Engineer: What surface of the target does the binder cover?

Analyst: A largely hydrophobic helix near the C-terminus of riboflavin synthase from Actinomycetota, plus neighboring loops and strands. All structures and binding effects here are computed estimates, untested by experiment.

Engineer: The target is: MFTGIIEELGEIVSFEPNGEAWRLTVRGPLAVSDASHGDSIAVNGLCLTVVDQTADAFTADVMQVSVDMSTLGDRRAGDRVNLERAAAVGDRLGGHIVQGHIDGTATVLAITEGDGQRTVRCSLDDEHARLVTTKGSIAVDGISLTVSGISEAGAAEQWFEVSLIPETLASTTLGFRAVGDRVNIETDIVARHVERMLQVEATR

The starting binder, a 75-residue helical minibinder, is: GTERMFELLAIFEQFVTPLQARRVRRRLRELVAAGEDDLAIMVFKTAAYIVYDRLRPQGDPALERFMAEVDEWLQ

The two are predicted to dock like this:
């Protein structure tokens, strides 16, 4: 389970084919400080399993489907990435463990600067639009954010906006994303559950 | 607590169909009975915002007042 609170801005050391999968090595001294084989670390919100580590880096095997569903295929050595260690699993997390599963990607459409605050508008696929709501939660590159704006229902081009405070800009990838960049998104699992409950009447 | 949530739920039910209202109320009661009060609140909050976003183009003042009460409660 992850919280979407980024702990470290790491760096990709290598990302190479390894058989039918991929091998990703990421420098993240904090992330590996207590890591063991089999632990989970989110990389830009993508939950990866540690298969090896050094004092300051970890390696994970990545399935092709995870590369295809995320921005990982855009990454190369030297790229910085958001890192979060999985929360210590306590009994009875209420069945609400966010696994760091990427639902898809979005493109940064616009950036508006304010007084110490940055608003980022992202594209939103139609299939996800019903799950993203004003003042709802969304994970962007693994960062838990509150939706500050959303396109009208049924708009030809769907979008959402998030507003970023200086700490988020200084400590995460969203400080350097630009218009045209792609980001990972994960919609709120509670929103998926609620949407299912609300759809029953509409399909009769 | 969840007492306020159920007061707001009664208002929420005016904006959805009877079947939707029953499903939401049943789920919230199940979660509270299981001791999952924080999750029940999260489920209700999410339902309110989903319905708000779908209906806000209609310009209904009652919907706007409802969401203001929800926002105040969640502060």
């Amino acid at each position: 389970m992850f919280t979407g609170i980024i702990e470290e801005l790491g760096e990709i050391v290598s990302f190479e084919p390894n058989g039918e999968a991929w091998r990703l090595t990421v420098r993240g001294p904090l992330a590996v400080s207590d890591a063991s084989h089999g632990d989970s670390i989110a990389v830009n919100g993508l939950c990866l399993t540690v298969v090896d580590q050094t004092a300051d880096a970890f390696t994970a095997d990545v399935m092709q489907v995870s590369v295809d569903m995320s921005t990982l295929g855009d990454r190369r050595a030297g790229d910085r990435v958001n890192l979060e260690r999985a929360a210590a699993v306590g009994d009875r997390l209420g069945g609400h463990i966010v696994q760091g599963h990427i639902d898809g990607t979005a493109t940064v459409l616009a950036i508006t600067e304010g007084d110490g605050q940055r608003t980022v508008r992202c594209s939103l696929d139609d299939e996800h639009a019903r799950l993203v709501t004003t003042k709802g939660s969304i994970a962007v590159d693994g960062i838990s954010l509150t939706v500050s704006g959303i396109s009208e229902a049924g708009a030809a081009e769907q979008w959402f906006e998030v507003s970023l405070i200086p700490e988020t800009l200084a400590s995460t990838t969203l400080g350097f994303r630009a218009v045209g960049d792609r980001v990972n998104i994960e919609t709120d699992i509670v929103a998926r559950h609620v949407e299912r409950m609300l759809q029953v009447e509409a399909t009769r | 607590g969840t007492e306020r949530m159920f007061e707001l739920l009664a208002i929420f039910e005016q904006f959805v169909t009877p079947l939707q209202a029953r499903r939401v109320r049943r789920r919230l009661r199940e979660l509270v009975a299981a001791g999952e009060d924080d999750l029940a609140i999260m489920v209700f909050k999410t339902a309110a915002y989903i319905v708000y976003d779908r209906l806000r183009p209609q310009g209904d003042p009652a919907l706007e007042r409802f969401m203001a009460e929800v926002d105040e409660w969640l502060q």

Each mutant is compared with the reference, the best design so far. What does V43Q do?

Analyst: It is predicted to bind far more weakly. The binder's Val43, in helix 3, grazes target Val190, Val194 and Met197. With glutamine, no reliable pose emerges. A longer, polar side chain may suit this greasy patch poorly.

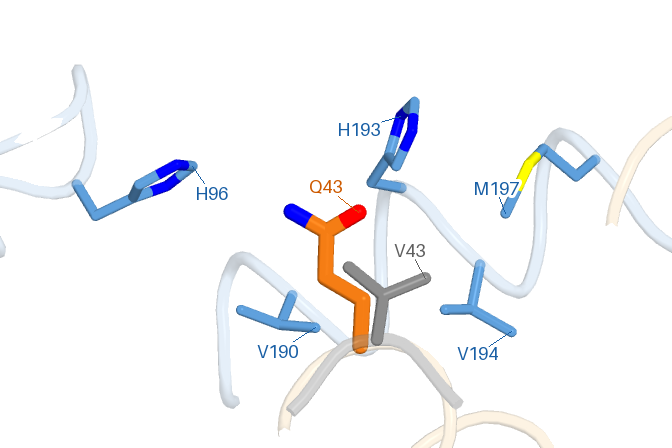
V43Q overlaid on the earlier pose near target Val190, Val194 and Met197, with the old side chain gray, the new orange and the target blue. Throughout, dashed lines are the polar contacts of just the one model drawn; the text goes by what most predictions agree on, which may be fewer bonds.

Engineer: And T2N with I50M?

Analyst: This mutant is expected to be a stronger binder and becomes the reference. In helix 3, Met50 keeps isoleucine's contacts with target Thr133, Ala191, Val194 and Leu198 and also reaches Glu195. Binder Arg54 gains a hydrogen bond to target Arg130's backbone, while binder Met42 leaves target Val190. Flexible methionine may fit better, but the contact-free T2N cannot be discounted.

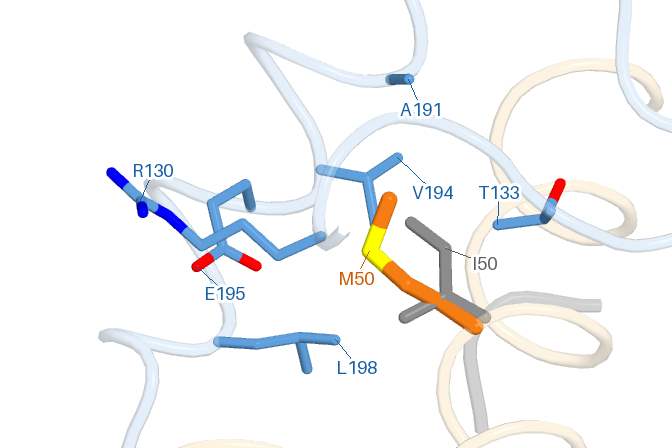
I50M among target Thr133, Ala191, Val194, Glu195 and Leu198.

Engineer: What about Y49L?

Analyst: Predicted binding is about the same, so the reference stays. In helix 3, tyrosine rests against target Thr134 and Lys135, and leucine against Lys135 alone. Binder Asp53 loses a hydrogen bond to Thr134, perhaps offset by binder Ala47 meeting target Val194.

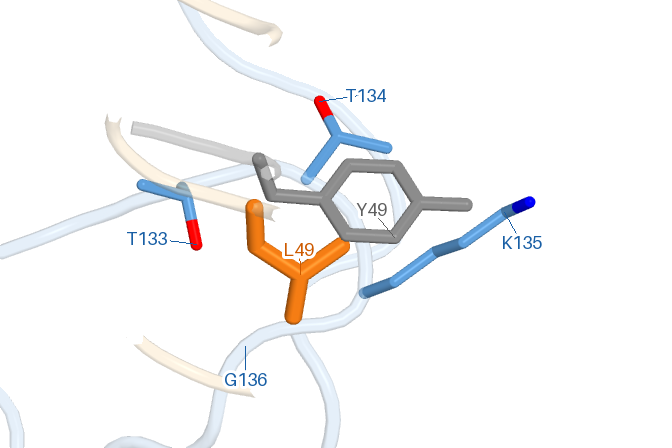
Y49L beside target Thr134 and Lys135.

Engineer: F15W together with T46R?

Analyst: A weaker binder is expected. Position 15 makes no lasting contact. In helix 3, Arg46 forms a salt bridge with target Asp188 but gives up threonine's packing against target Val190 and Ala191. Binder Arg54 also loses its bonds to target Arg130 and Glu195. The new bridge may not repay those losses.

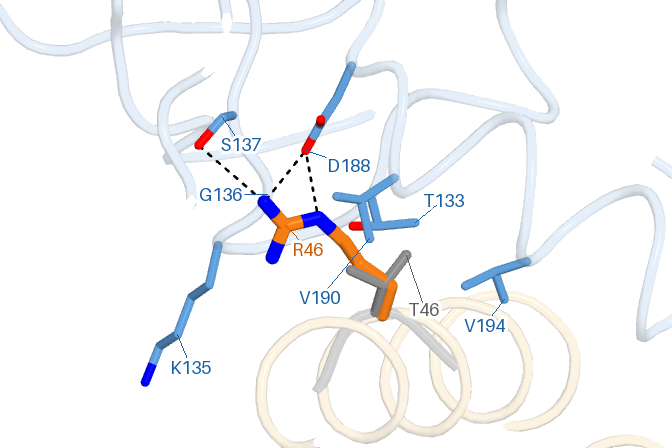
T46R near target Asp188, Val190 and Val194.

Engineer: How do V43A and V51K fare?

Analyst: They are predicted to bind more weakly. In helix 3, Ala43 no longer reaches target Met197, and Lys51 loses valine's light touch on target Leu198. Binder Arg54's bonds disappear again. Lost hydrophobic cover could matter, though the mutations cannot be separated.

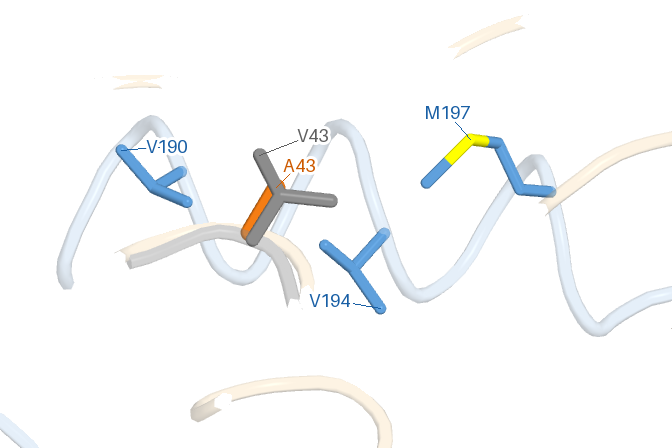
V43A facing target Val190, Val194 and Met197.

Engineer: What happens with R23Y and R54E?

Analyst: This mutant is expected to be a weaker binder. In helix 2, Tyr23 leans on target Val200, without arginine's hydrogen bond to target Met197's backbone. In helix 3, Glu54 loses the bonds to target Arg130 and Glu195 and may repel the latter. Either mutation could be responsible.

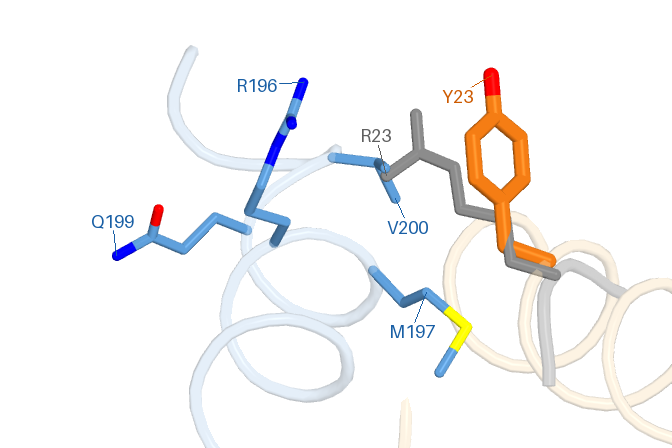
R23Y near target Met197, Gln199 and Val200.

Engineer: And E13V?

Analyst: Expected binding is essentially unchanged. Neither side chain at this helix 1 position holds the target, and new contacts from binder Thr17 and Arg23 to target Glu201 and Val200 bring no evident benefit.

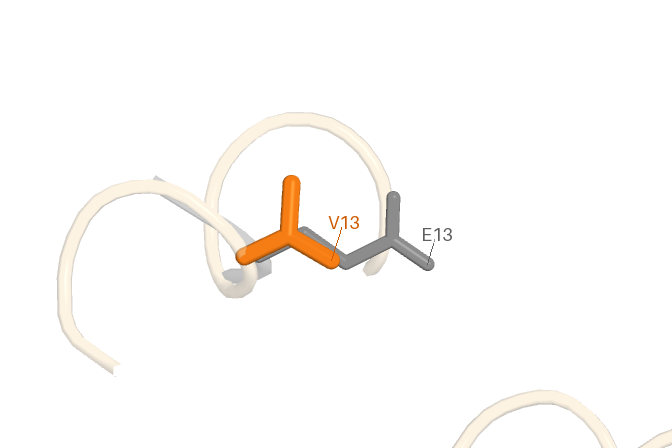
E13V, with no target residue close enough to draw.

Engineer: What does Q20L do?

Analyst: It is predicted to bind more weakly. In helix 2, leucine still sits against target Leu198 but cannot make glutamine's hydrogen bond to its backbone, a plausible cause. Binder Met50 also slips off target Ala191, and binder Arg54 off target Arg130.

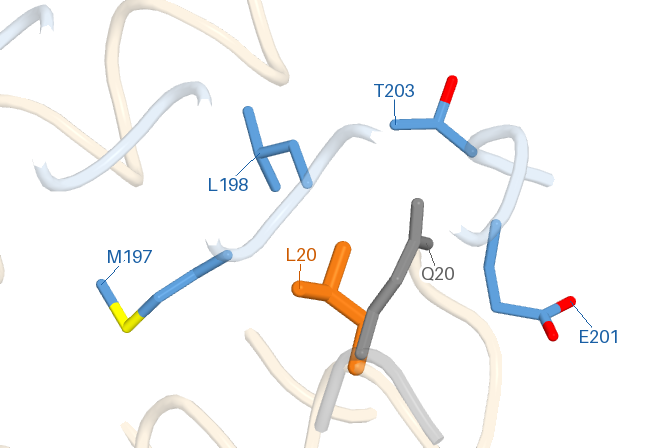
Q20L beside target Met197, Leu198 and Glu201.

Engineer: E13R with D71E?

Analyst: The prediction hardly moves. Position 13 remains out of contact, and Glu71 in helix 4 preserves aspartate's salt bridge with target Lys135. Either acid seems to serve.

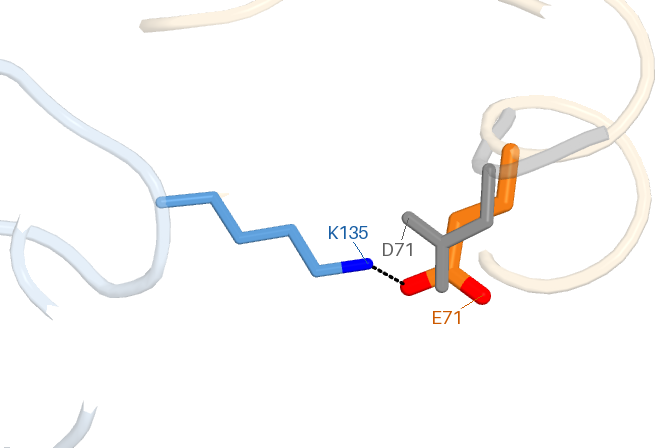
D71E beside target Lys135.

Engineer: How about Q20N and K45L?

Analyst: A much weaker binder is expected. The shorter Asn20 touches target Leu198 and Glu201 but misses the backbone hydrogen bond. In helix 3, Leu45 loses lysine's packing and backbone hydrogen bond with target Lys135. Binder Arg54 also releases target Arg130. Losing anchors on both sides of the site may explain the drop.

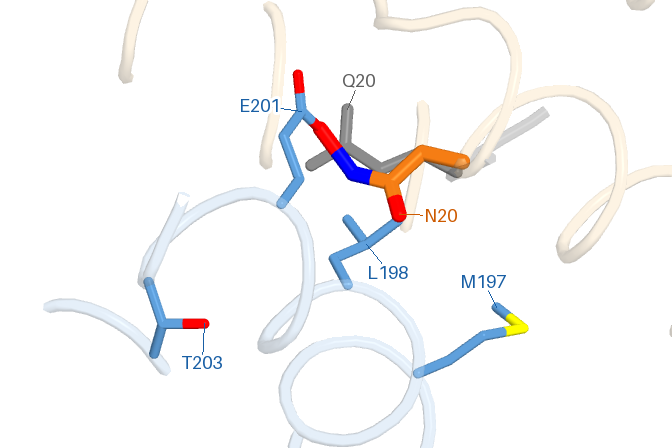
Q20N near target Leu198 and Glu201.

Engineer: And R27S with I41T?

Analyst: This mutant is predicted to bind more tightly and becomes the reference. In helix 2, Ser27 still meets target Met197, though arginine's hydrogen bond to target His193 is absent in this model. Position 41 makes no steady contact either way. Binder Tyr49 gains a hydrogen bond to target Lys135, which may help, but neither mutation can be credited alone.

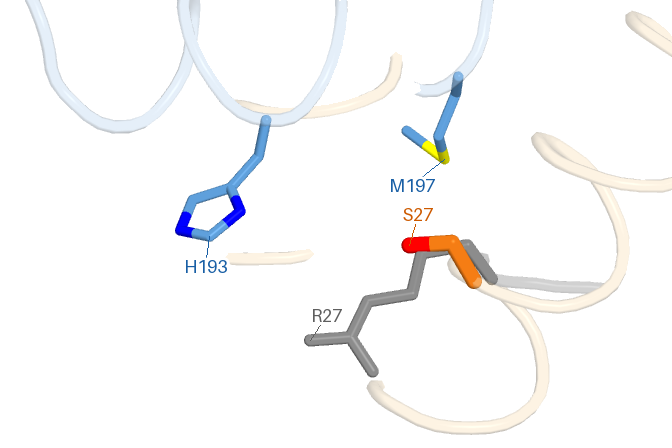
R27S facing target His193 and Met197.

Engineer: What about D53L?

Analyst: It is expected to be a weaker binder. In helix 3, Asp53 hydrogen-bonds to target Thr134, including its backbone, and touches target Ile150. Leucine just packs against target Thr133, and binder Tyr49 loses its bond to target Lys135. A new salt bridge from binder Arg56 to target Glu152 apparently cannot compensate.

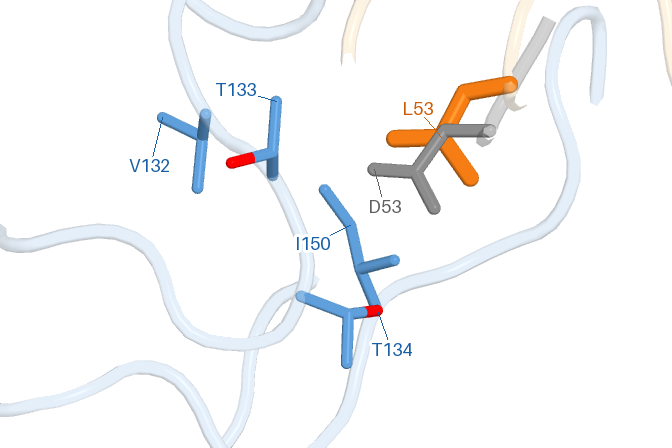
D53L near target Thr133, Thr134 and Ile150.

Engineer: And S27Y combined with D53L?

Analyst: Together they are predicted to bind far more weakly. Tyr27 adds packing against target His193, but Leu53 again lacks the bonds to target Thr134, and binder Arg54 loses target Arg130 and Glu195. The drop exceeds that of D53L alone, suggesting the bulky ring adds a cost here.

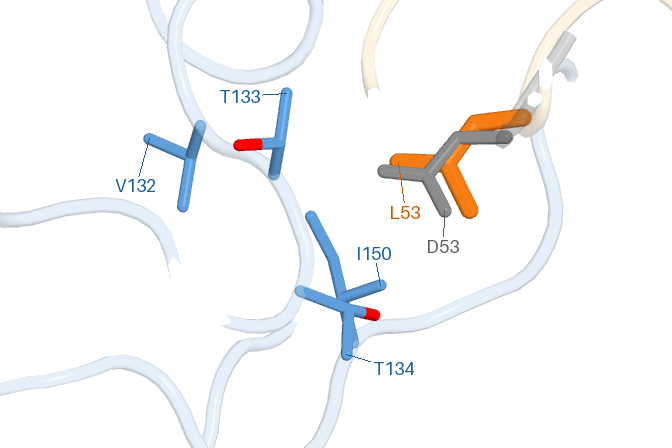
D53L in the double mutant, near target Thr133, Thr134 and Ile150.

Engineer: What does M42E do?

Analyst: Predicted binding stays level. In helix 3, methionine lies against target Val190 while glutamate only brushes it, and binder Gln20 picks up target Val200. Methionine's contact looks dispensable.

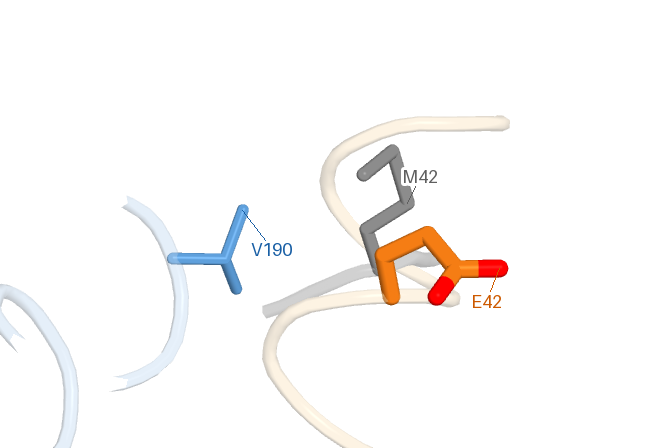
M42E beside target Val190.

Engineer: And L55K?

Analyst: It is expected to be a stronger binder and becomes the reference. Neither residue at this helix 3 position steadily touches the target, so the contacts do not explain the gain.

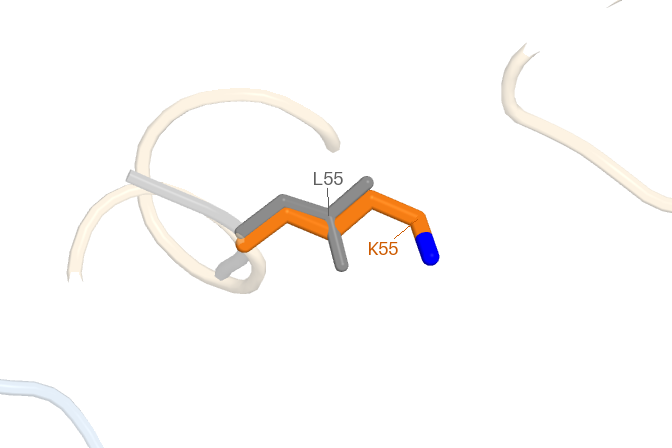
L55K, with no target residue close enough to draw.

Engineer: What about M42E on this reference?

Analyst: Again, no real change is predicted. Both side chains merely skim target Val190, consistent with a peripheral position.

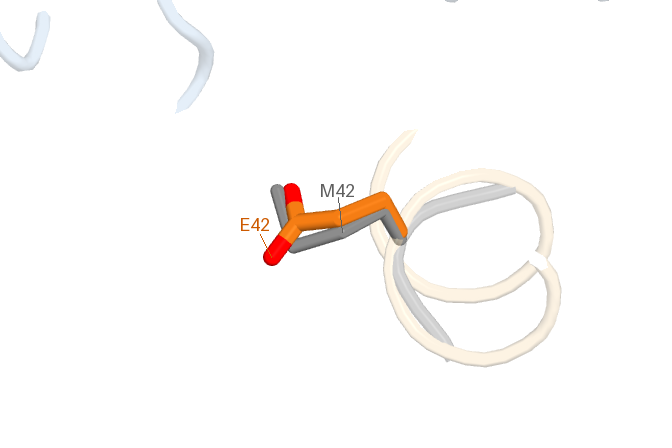
M42E, with no target residue near enough to show.

Engineer: And V24F with V43S?

Analyst: This mutant is predicted to bind much more weakly. In helix 2, Phe24 extends valine's contact with target Met197 to Leu198. Ser43 loses valine's packing against target His193 and only grazes the hydrophobic patch. Binder Arg23 loses Met197, and binder Ser27 loses a hydrogen bond to His193 present in this reference. Crowding at 24, polarity at 43 or both may be responsible.

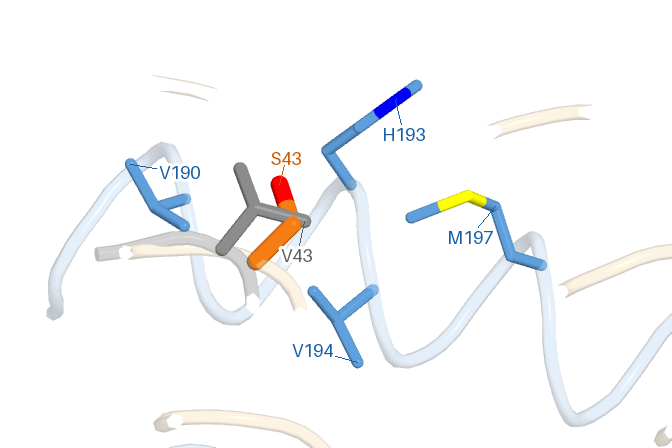
V43S facing target Val190, His193, Val194 and Met197.

Engineer: Which design comes out best?

Analyst: The one carrying T2N, R27S, I41T, I50M and L55K. It is predicted to bind far more tightly than the start, with a confidently modeled interface.

Its sequence is: GNERMFELLAIFEQFVTPLQARRVRRSLRELVAAGEDDLATMVFKTAAYMVYDRKRPQGDPALERFMAEVDEWLQ

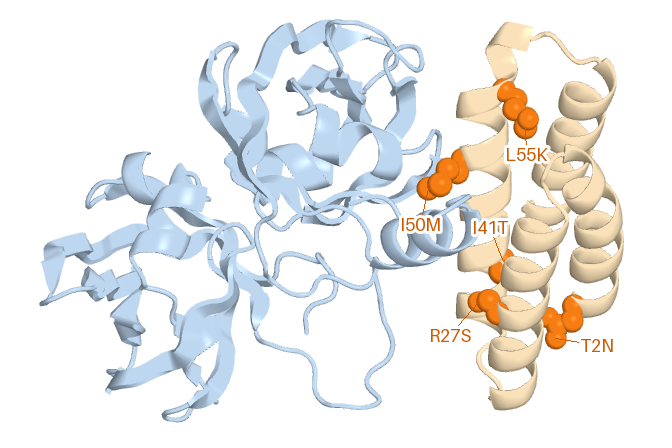
The final complex, with the target pale blue, the binder pale orange and side chains differing from the start as orange spheres.

Engineer: So what does this target want from a binder?

Analyst: The predictions favor compact or flexible packing against the target helix from Val190 to Leu198, supplied by binder Val24, Val43, Thr46 and Met50, with small Ser27 beside target His193.

Around that core, they favor well-placed polar groups. Binder Gln20 and Arg23 bond to the backbone at the target helix's end, binder Asp53 holds target Thr134, and binder Arg54 links target Arg130 and Glu195. Binder Lys45, Tyr49 and an acid at 71 surround target Lys135, although leucine is tolerated at 49. Binder positions 13 and 42 accept the changes tried.

The predictions argue against leucine at binder positions 20 or 53 and glutamine at 43. Less certainly, since these come in pairs, they disfavor shrinking 43, adding bulk at 24, 27 or 46, and removing the basic side chains at 23, 45 or 54.